# Fitting a minibinder to ribosome-recycling factor

How do you hold on to a surface where greasy side chains, charges and bare backbone lie side by side? Burying carbon is favorable, but a polar group that gives up water needs another partner. That is the problem posed by this site on ribosome-recycling factor from the Parcubacteria group.

Here is the target: MLTIENFLPEFKKIQEHLKEELSHLRTGRANSAILDSVLVESYGTKMNLKGVASIAVPDPKTITIEPWDKTMLKEIEKAILVSNIGLNPVNDGKMVRLVMPPMTEEFRKELLKVVNQKLEASRISLRQLRDKIRDEISEQEKSKLLSEDQRFALQEKLEKTMKEQNDFLKQLADEKEKEVMTI

And here is our starting binder, a helical protein of 90 residues: MSKKEEKKLIKQLKFVLKLFEKAMKFFKERGEANDNTYEGIEMLYNVLKKLVKKLKKSKDKEYKKLKKRFKKLEKKYKKIKKKYLKRKKQ

Computed backbone of the complex, before any changes:
Amino acid sequence: MLTIENFLPEFKKIQEHLKEELSHLRTGRANSAILDSVLVESYGTKMNLKGVASIAVPDPKTITIEPWDKTMLKEIEKAILVSNIGLNPVNDGKMVRLVMPPMTEEFRKELLKVVNQKLEASRISLRQLRDKIRDEISEQEKSKLLSEDQRFALQEKLEKTMKEQNDFLKQLADEKEKEVMTI
Amino acid sequence: MSKKEEKKLIKQLKFVLKLFEKAMKFFKERGEANDNTYEGIEMLYNVLKKLVKKLKKSKDKEYKKLKKRFKKLEKKYKKIKKKYLKRKKQ
């Protein structure tokens, strides 16, 4: 039976994708999520940085990366540089340290622009999902698997769901904008 | 699976086992509180399980030794995981 609830996993994927993309934005505040994309390769094995080192945020501007094995220090430093995250690692022989650059007004404006761009990309994905569901409702009515009353109820539920999903996506972006404004 | 591929996987297993052991030692020595360290240990465990699965039919003497070591370390990991998850529920 066709229900809007059958598509909740797809709506959730859109939400989680936006959350993930916003979590990777450099806001000037130190956050271990900035390093999620960093891969260290050794012995033909690519591993996330967390697999070779302890990552900590001892203060709002500093990320420390302490390897399980100090022989990995140069490989970790190299991996950070190759990842093009825009931060210069400082290797002191024991750990690698990343210091967040100060937030300029120009950088802040660019971050807010990126936040809005990611929100709009997610809204496009959301509209594509709505169109998919709308087509399924129409197809099932044409095949007489849905009555007219059932079609109407599903269409109303879909529009309500779309509003709730758009509001949720907007809330995610607003929370990130607030974070950027307070740095 | 070719013998060249098998030997490559055994080298990877040996390397990841070393990291896994050191990561767990590090975690225990630092108070077992750093969430990123625990996540790293979990990632290493999952890589080890995949490597052992790929080598399950191997009769290589080095692999058998490494598998035995993995089983010992797996017991330590499961104790760490249980303690960590219990703490997170509080």

Every structure and binding effect we discuss is computed, not measured. The binder's first two helices face the target's strands, loops and helices between Ser42 and Met72. Each candidate mutates the best design so far and is compared with it.

## Valine 47 to methionine

We classify valine 47 to methionine as affinity-enhancing in the prediction. On the binder's second helix, valine has no steady partner, whereas methionine rests against the target's own Met47. The extra reach probably pays, even though binder Gln12 loses its hydrogen bond to the backbone of target Tyr43. We keep this mutation.

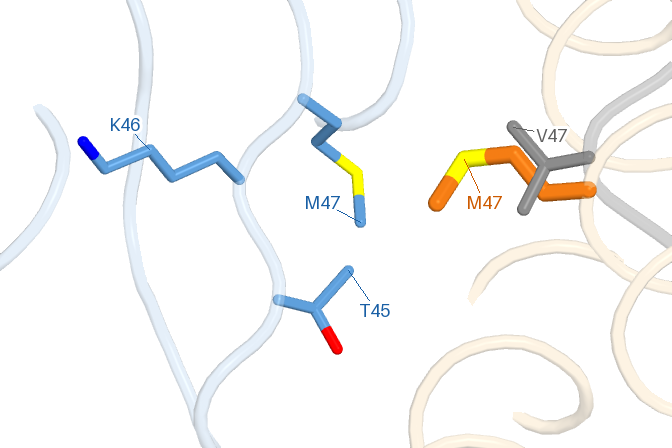
Valine 47 to methionine beside target Thr45, Lys46 and Met47, with the old side chain gray, the new one orange and the target's residues blue. Dashes in these pictures mark polar contacts in a single prediction; a bond that most other predictions lack is treated as absent in the text.

## Threonine 37 to tyrosine

The bottom line on threonine 37 to tyrosine is poorer predicted binding. This second-helix threonine hydrogen-bonds to target Ser54 and touches target Trp68. Tyrosine only leans on Ser54, which suggests that the ring is too bulky to fit against both. Threonine stays.

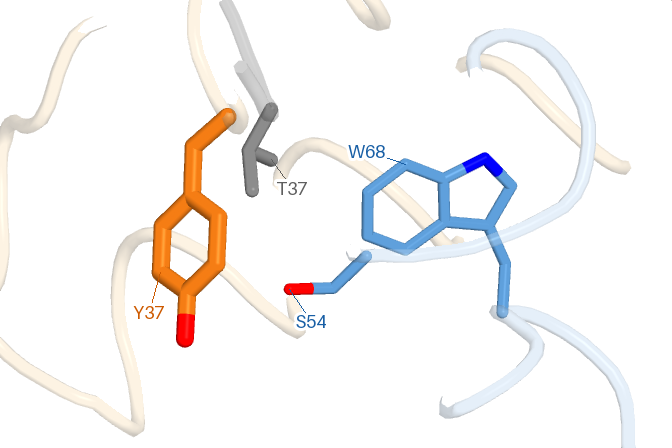
Threonine 37 to tyrosine, with target Ser54 and Trp68.

## Lysine 11 to threonine, asparagine 36 to serine

With these two mutations, predicted affinity improves. On the first helix, Thr11 meets target Tyr43, where lysine had no steady contact, and binder Phe15 picks up target Thr45. On the second, Ser36 touches target Ile55 and hydrogen-bonds to its backbone, just as asparagine did. We cannot divide the credit, and both go forward.

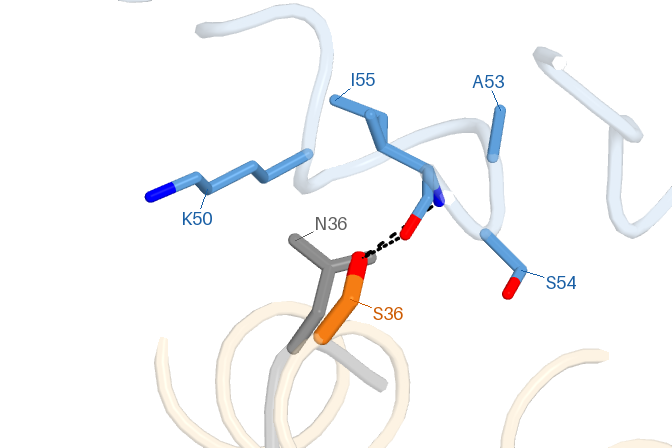
Asparagine 36 to serine, near target Ala53, Ser54 and Ile55.

## Lysine 50 to glutamate

The outcome of lysine 50 to glutamate is no real change in computed binding. Neither side chain steadily touches the target from this second-helix position, which probably explains why reversing the charge matters so little. We keep lysine.

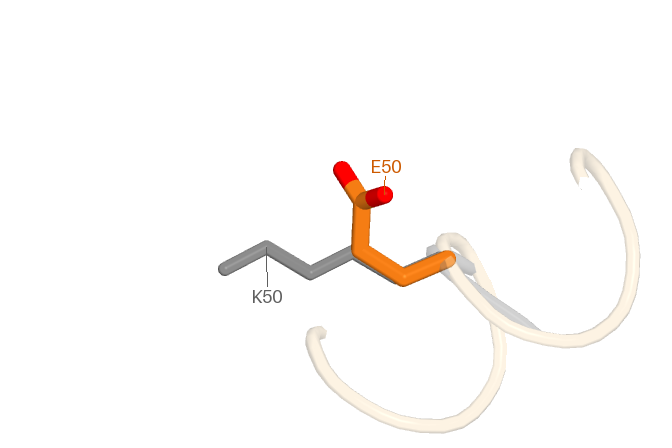
Lysine 50 to glutamate, with no target residue close enough to draw.

## Phenylalanine 26 to leucine

The predicted consequence of phenylalanine 26 to leucine is weakened binding. From the first helix, the ring spans target Ser54, Glu66 and Trp68. Leucine reaches only Trp68, and binder Phe15 loses target Thr45. Being greasy is apparently not enough here without the ring's breadth, and phenylalanine stays.

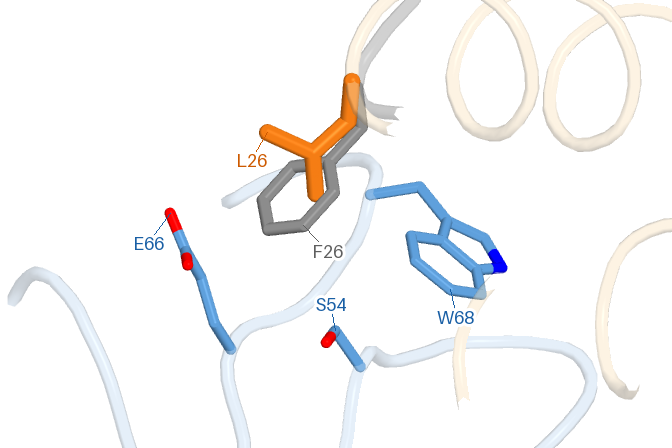
Phenylalanine 26 to leucine, with target Ser54, Glu66 and Trp68.

## Glutamate 32 to proline, lysine 61 to proline

This candidate comes out affinity-neutral in the model. Position 32 lies in a binder loop and position 61 in the third helix, and neither has a steady target contact before or after. Proline can disrupt a helix, so this result need not mean that the fold is equally stable. We take neither.

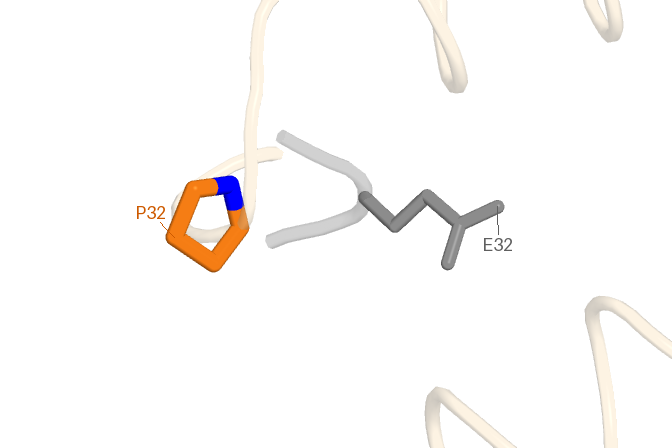
Glutamate 32 to proline, with no target residue within drawing range.

## Alanine 23 to methionine, arginine 30 to threonine, glutamate 39 to alanine, leucine 44 to alanine

Here the bottom line is far poorer predicted binding, and the binder can no longer be placed with confidence. Previously, Ala23 sat against target Trp68, Arg30 and Glu39 formed salt bridges with target Glu66 and Lys50, and Leu44 covered target Met47 and Gly51. Crowding, lost charges and lost packing could each contribute. We discard the set.

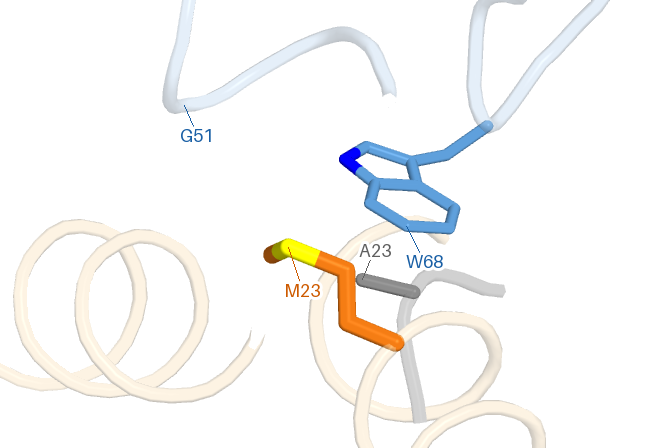
Alanine 23 to methionine, with target Gly51 and Trp68.

## Lysine 18 to leucine, lysine 22 to glutamine, alanine 23 to arginine, arginine 30 to leucine

Predicted affinity worsens sharply with these first-helix mutations, leaving no trustworthy bound arrangement. Both lysines had paired with target Asp69, and Arg30 with target Glu66. The candidate removes those charges and puts a long, charged side chain where alanine met target Trp68. We cannot single out a cause, and none is retained.

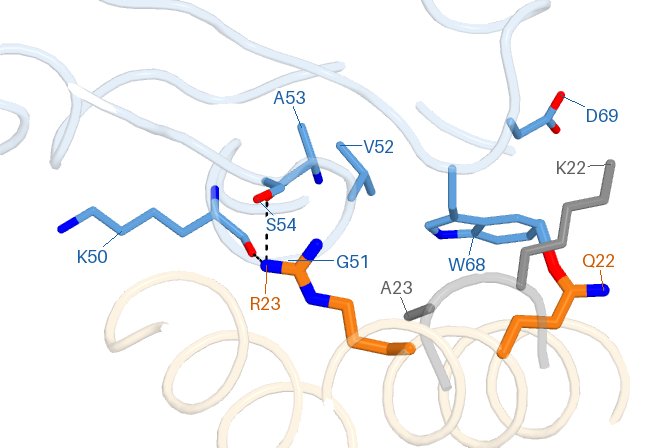
Alanine 23 to arginine and lysine 22 to glutamine, near target Ser54, Trp68 and Asp69.

## Phenylalanine 15 to tyrosine, leucine 19 to valine

The outcome of this first-helix pair is a predicted loss of binding. Tyr15 trades target Met72 for Met47, while the shorter Val19 keeps Met47 but misses Trp68. Binder Thr11 also loses target Tyr43, Lys18 its bridge to Asp69, and Lys22 its contact with Trp68. The helix may be sitting less snugly. Both mutations are dropped.

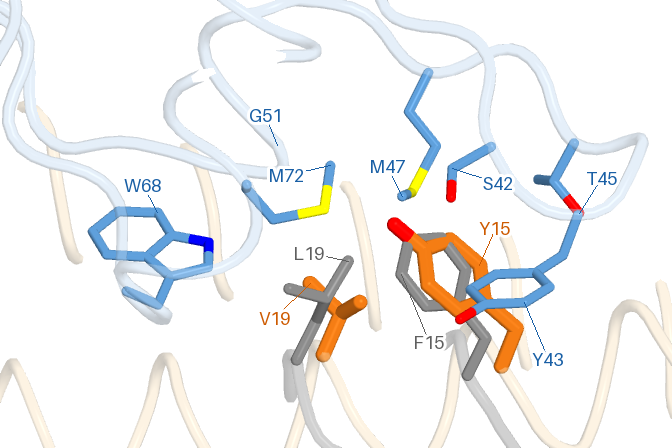
Phenylalanine 15 to tyrosine and leucine 19 to valine, with target Tyr43, Met47, Trp68 and Met72.

## Lysine 28 to glutamine, asparagine 46 to glutamate

The consequence of these mutations is preserved binding in the model. They sit on the first and second helices respectively and make the binder less positive, but neither position engages the target before or after. We leave both behind.

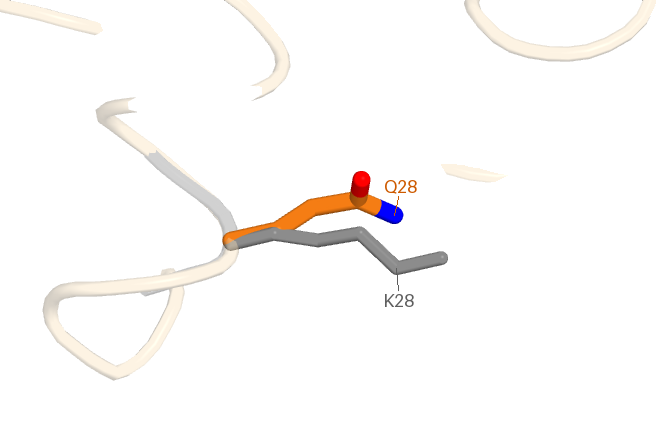
Lysine 28 to glutamine, with no target residue near enough to show.

## Alanine 23 to isoleucine, methionine 47 to glutamine

This candidate is predicted to be strongly affinity-reducing. Ile23 still touches target Trp68, while Gln47 keeps target Met47 and adds a hydrogen bond to Thr45. Binder Gln12 gains contacts with target Tyr43 and Thr45, but Phe15 loses Thr45, and both Phe26 and Arg30 lose Glu66.

Perhaps the branched isoleucine pushes the helix away, or polar glutamine suits its methionine neighbor poorly. Either way, new hydrogen bonds do not guarantee a gain. We keep neither mutation.

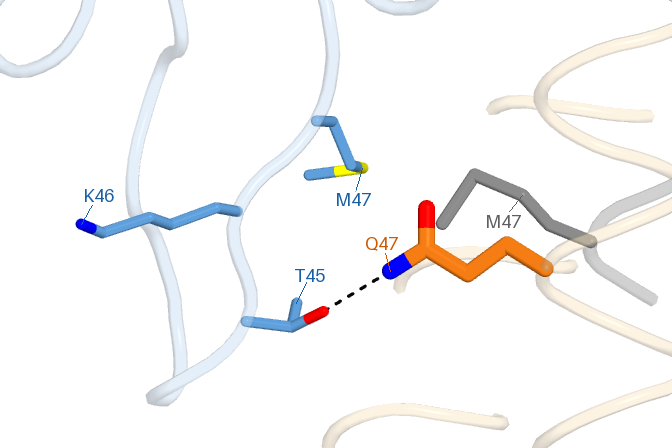
Methionine 47 to glutamine, with target Thr45, Lys46 and Met47.

## Threonine 11 to lysine, methionine 47 to tyrosine

The bottom line for this pair is that predicted binding is essentially unaffected. Lysine now touches target Tyr43, so that contact is not unique to threonine. Tyr47 lies against target Met47 and Thr45. Binder Gln12 gains Thr45 as Phe15 loses it, and binder Met43 reaches target Lys50. These exchanges may simply balance, and the best design so far stands.

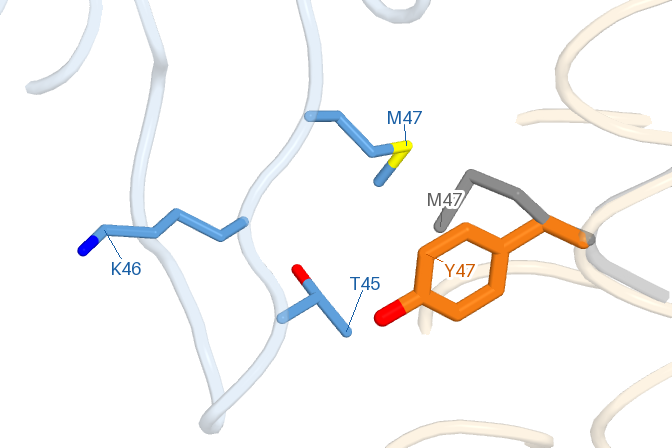
Methionine 47 to tyrosine, beside target Thr45, Lys46 and Met47.

## Phenylalanine 15 to tryptophan, leucine 19 to valine, alanine 23 to valine, serine 36 to asparagine

Computed affinity falls steeply with this set, and the binder's placement becomes uncertain. Asn36 has already bonded to target Ile55 in earlier designs, so suspicion falls on the first helix. There, the side chain facing target Tyr43 and Met72 grows, while of those facing Trp68, one shrinks and another swells. That may spoil the fit. Nothing goes forward.

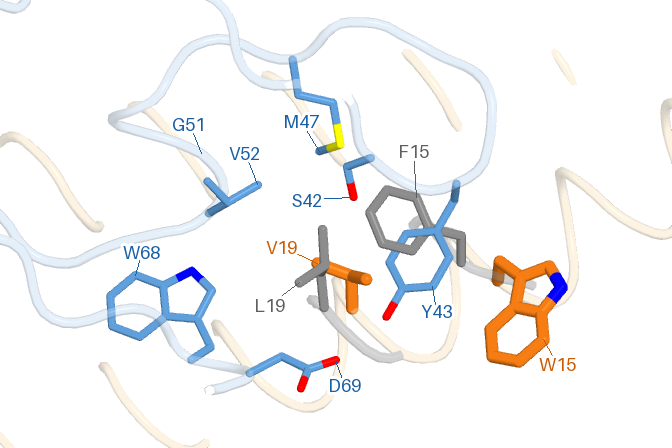
Phenylalanine 15 to tryptophan and leucine 19 to valine, near target Tyr43, Met47 and Trp68.

## Phenylalanine 15 to leucine, valine 16 to alanine

The outcome here is a loss of modelled binding. Leu15 keeps target Ser42 and Tyr43 and gains Met47, but gives up Thr45 and Met72. Val16 only grazed target Thr45 and Met47, and alanine makes no steady contact. Binder Thr11 loses target Tyr43, Gln12 its hydrogen bond to Gly44, and Lys22 its bridge to Asp69. The smaller side chains probably underfill this patch, and we reject both.

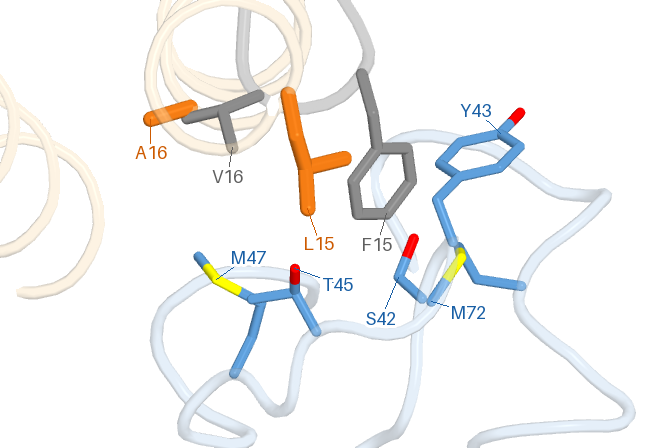
Phenylalanine 15 to leucine and valine 16 to alanine, with target Ser42, Tyr43, Thr45, Met47 and Met72.

## Phenylalanine 26 to isoleucine, methionine 43 to alanine

The expected consequence of this pair is weakened binding. Like leucine, Ile26 retains only target Trp68, and Ala43 gives up methionine's contact with target Asn48. Binder Gln12 shifts its backbone hydrogen bond from target Gly44 to Tyr43, and Ser36 loses its bond to Ile55. This fits a preference for the ring at 26, though either mutation could contribute. Neither is kept.

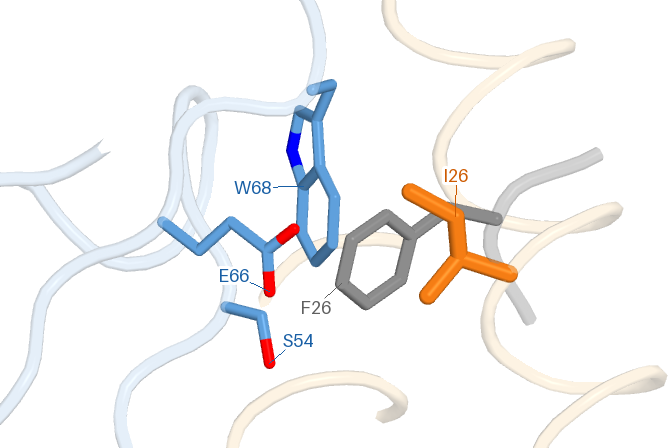
Phenylalanine 26 to isoleucine, with target Ser54, Glu66 and Trp68.

## Lysine 18 to methionine, leucine 19 to methionine, threonine 37 to valine, methionine 43 to leucine

We classify this candidate as affinity-enhancing in the prediction. Met19 keeps target Trp68 and exchanges Met47 for Val52 and Met72. Val37, similar in shape to threonine, touches target Ser54 and Trp68 without the hydrogen bond. Met18 abandons the bridge to target Asp69, Leu43 only brushes Asn48 and Gly51, and binder Lys22 loses Trp68.

Better nonpolar packing plausibly outweighs those losses, though no single mutation can claim the gain. All four go forward.

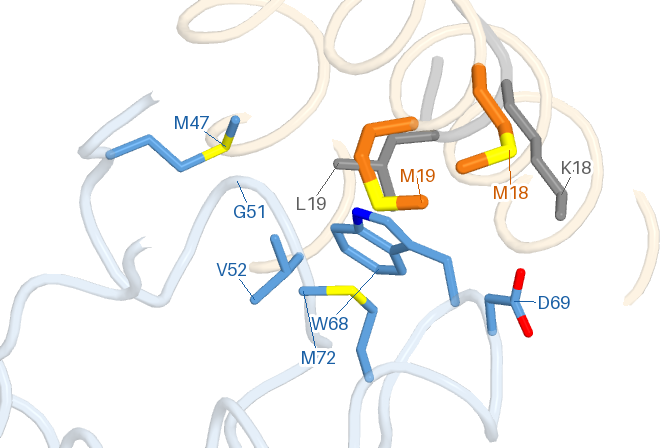
Leucine 19 to methionine and lysine 18 to methionine, near target Val52, Trp68, Asp69 and Met72.

## What this target wants

That last candidate is our best overall, with a confidently modelled interface and far better predicted binding than the start. It carries Thr11, Met18, Met19, Ser36, Val37, Leu43 and Met47.

Here is its sequence: MSKKEEKKLITQLKFVLMMFEKAMKFFKERGEANDSVYEGIELLYNMLKKLVKKLKKSKDKEYKKLKKRFKKLEKKYKKIKKKYLKRKKQ

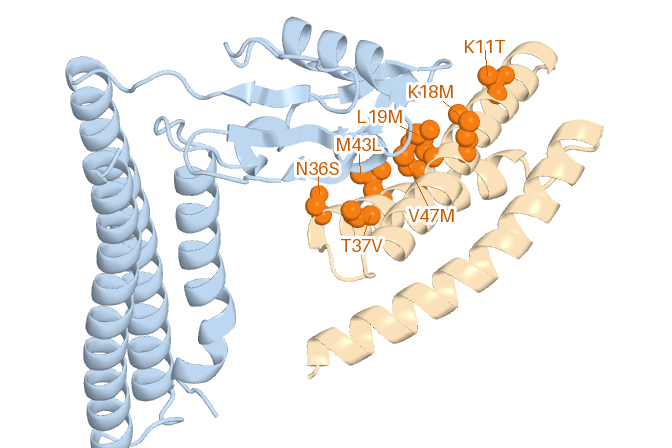
The final complex, with the target pale blue, the binder pale orange and the side chains that differ from the start as orange spheres.

The predictions favor a well-fitted nonpolar center. Around target Trp68, that means the binder's phenylalanine ring at 26, flexible methionine at 19, small alanine at 23 and a compact residue at 37. Binder Phe15 spans the patch from target Tyr43 to Met72, while Leu44 and a long, largely nonpolar side chain at 47 cover target Met47.

Around that center, the favored design pairs binder Lys22, Arg30 and Glu39 with target Asp69, Glu66 and Lys50, respectively. Binder Gln12 and Ser36 hydrogen-bond to the target's backbone at Gly44 and Ile55. None of these polar links is tested alone.

The predictions argue against tyrosine at 37 and against losing the ring at 26. Less certainly, because those mutations come in groups, they argue against enlarging Ala23, replacing Phe15, shortening residue 19 or stripping several salt bridges at once.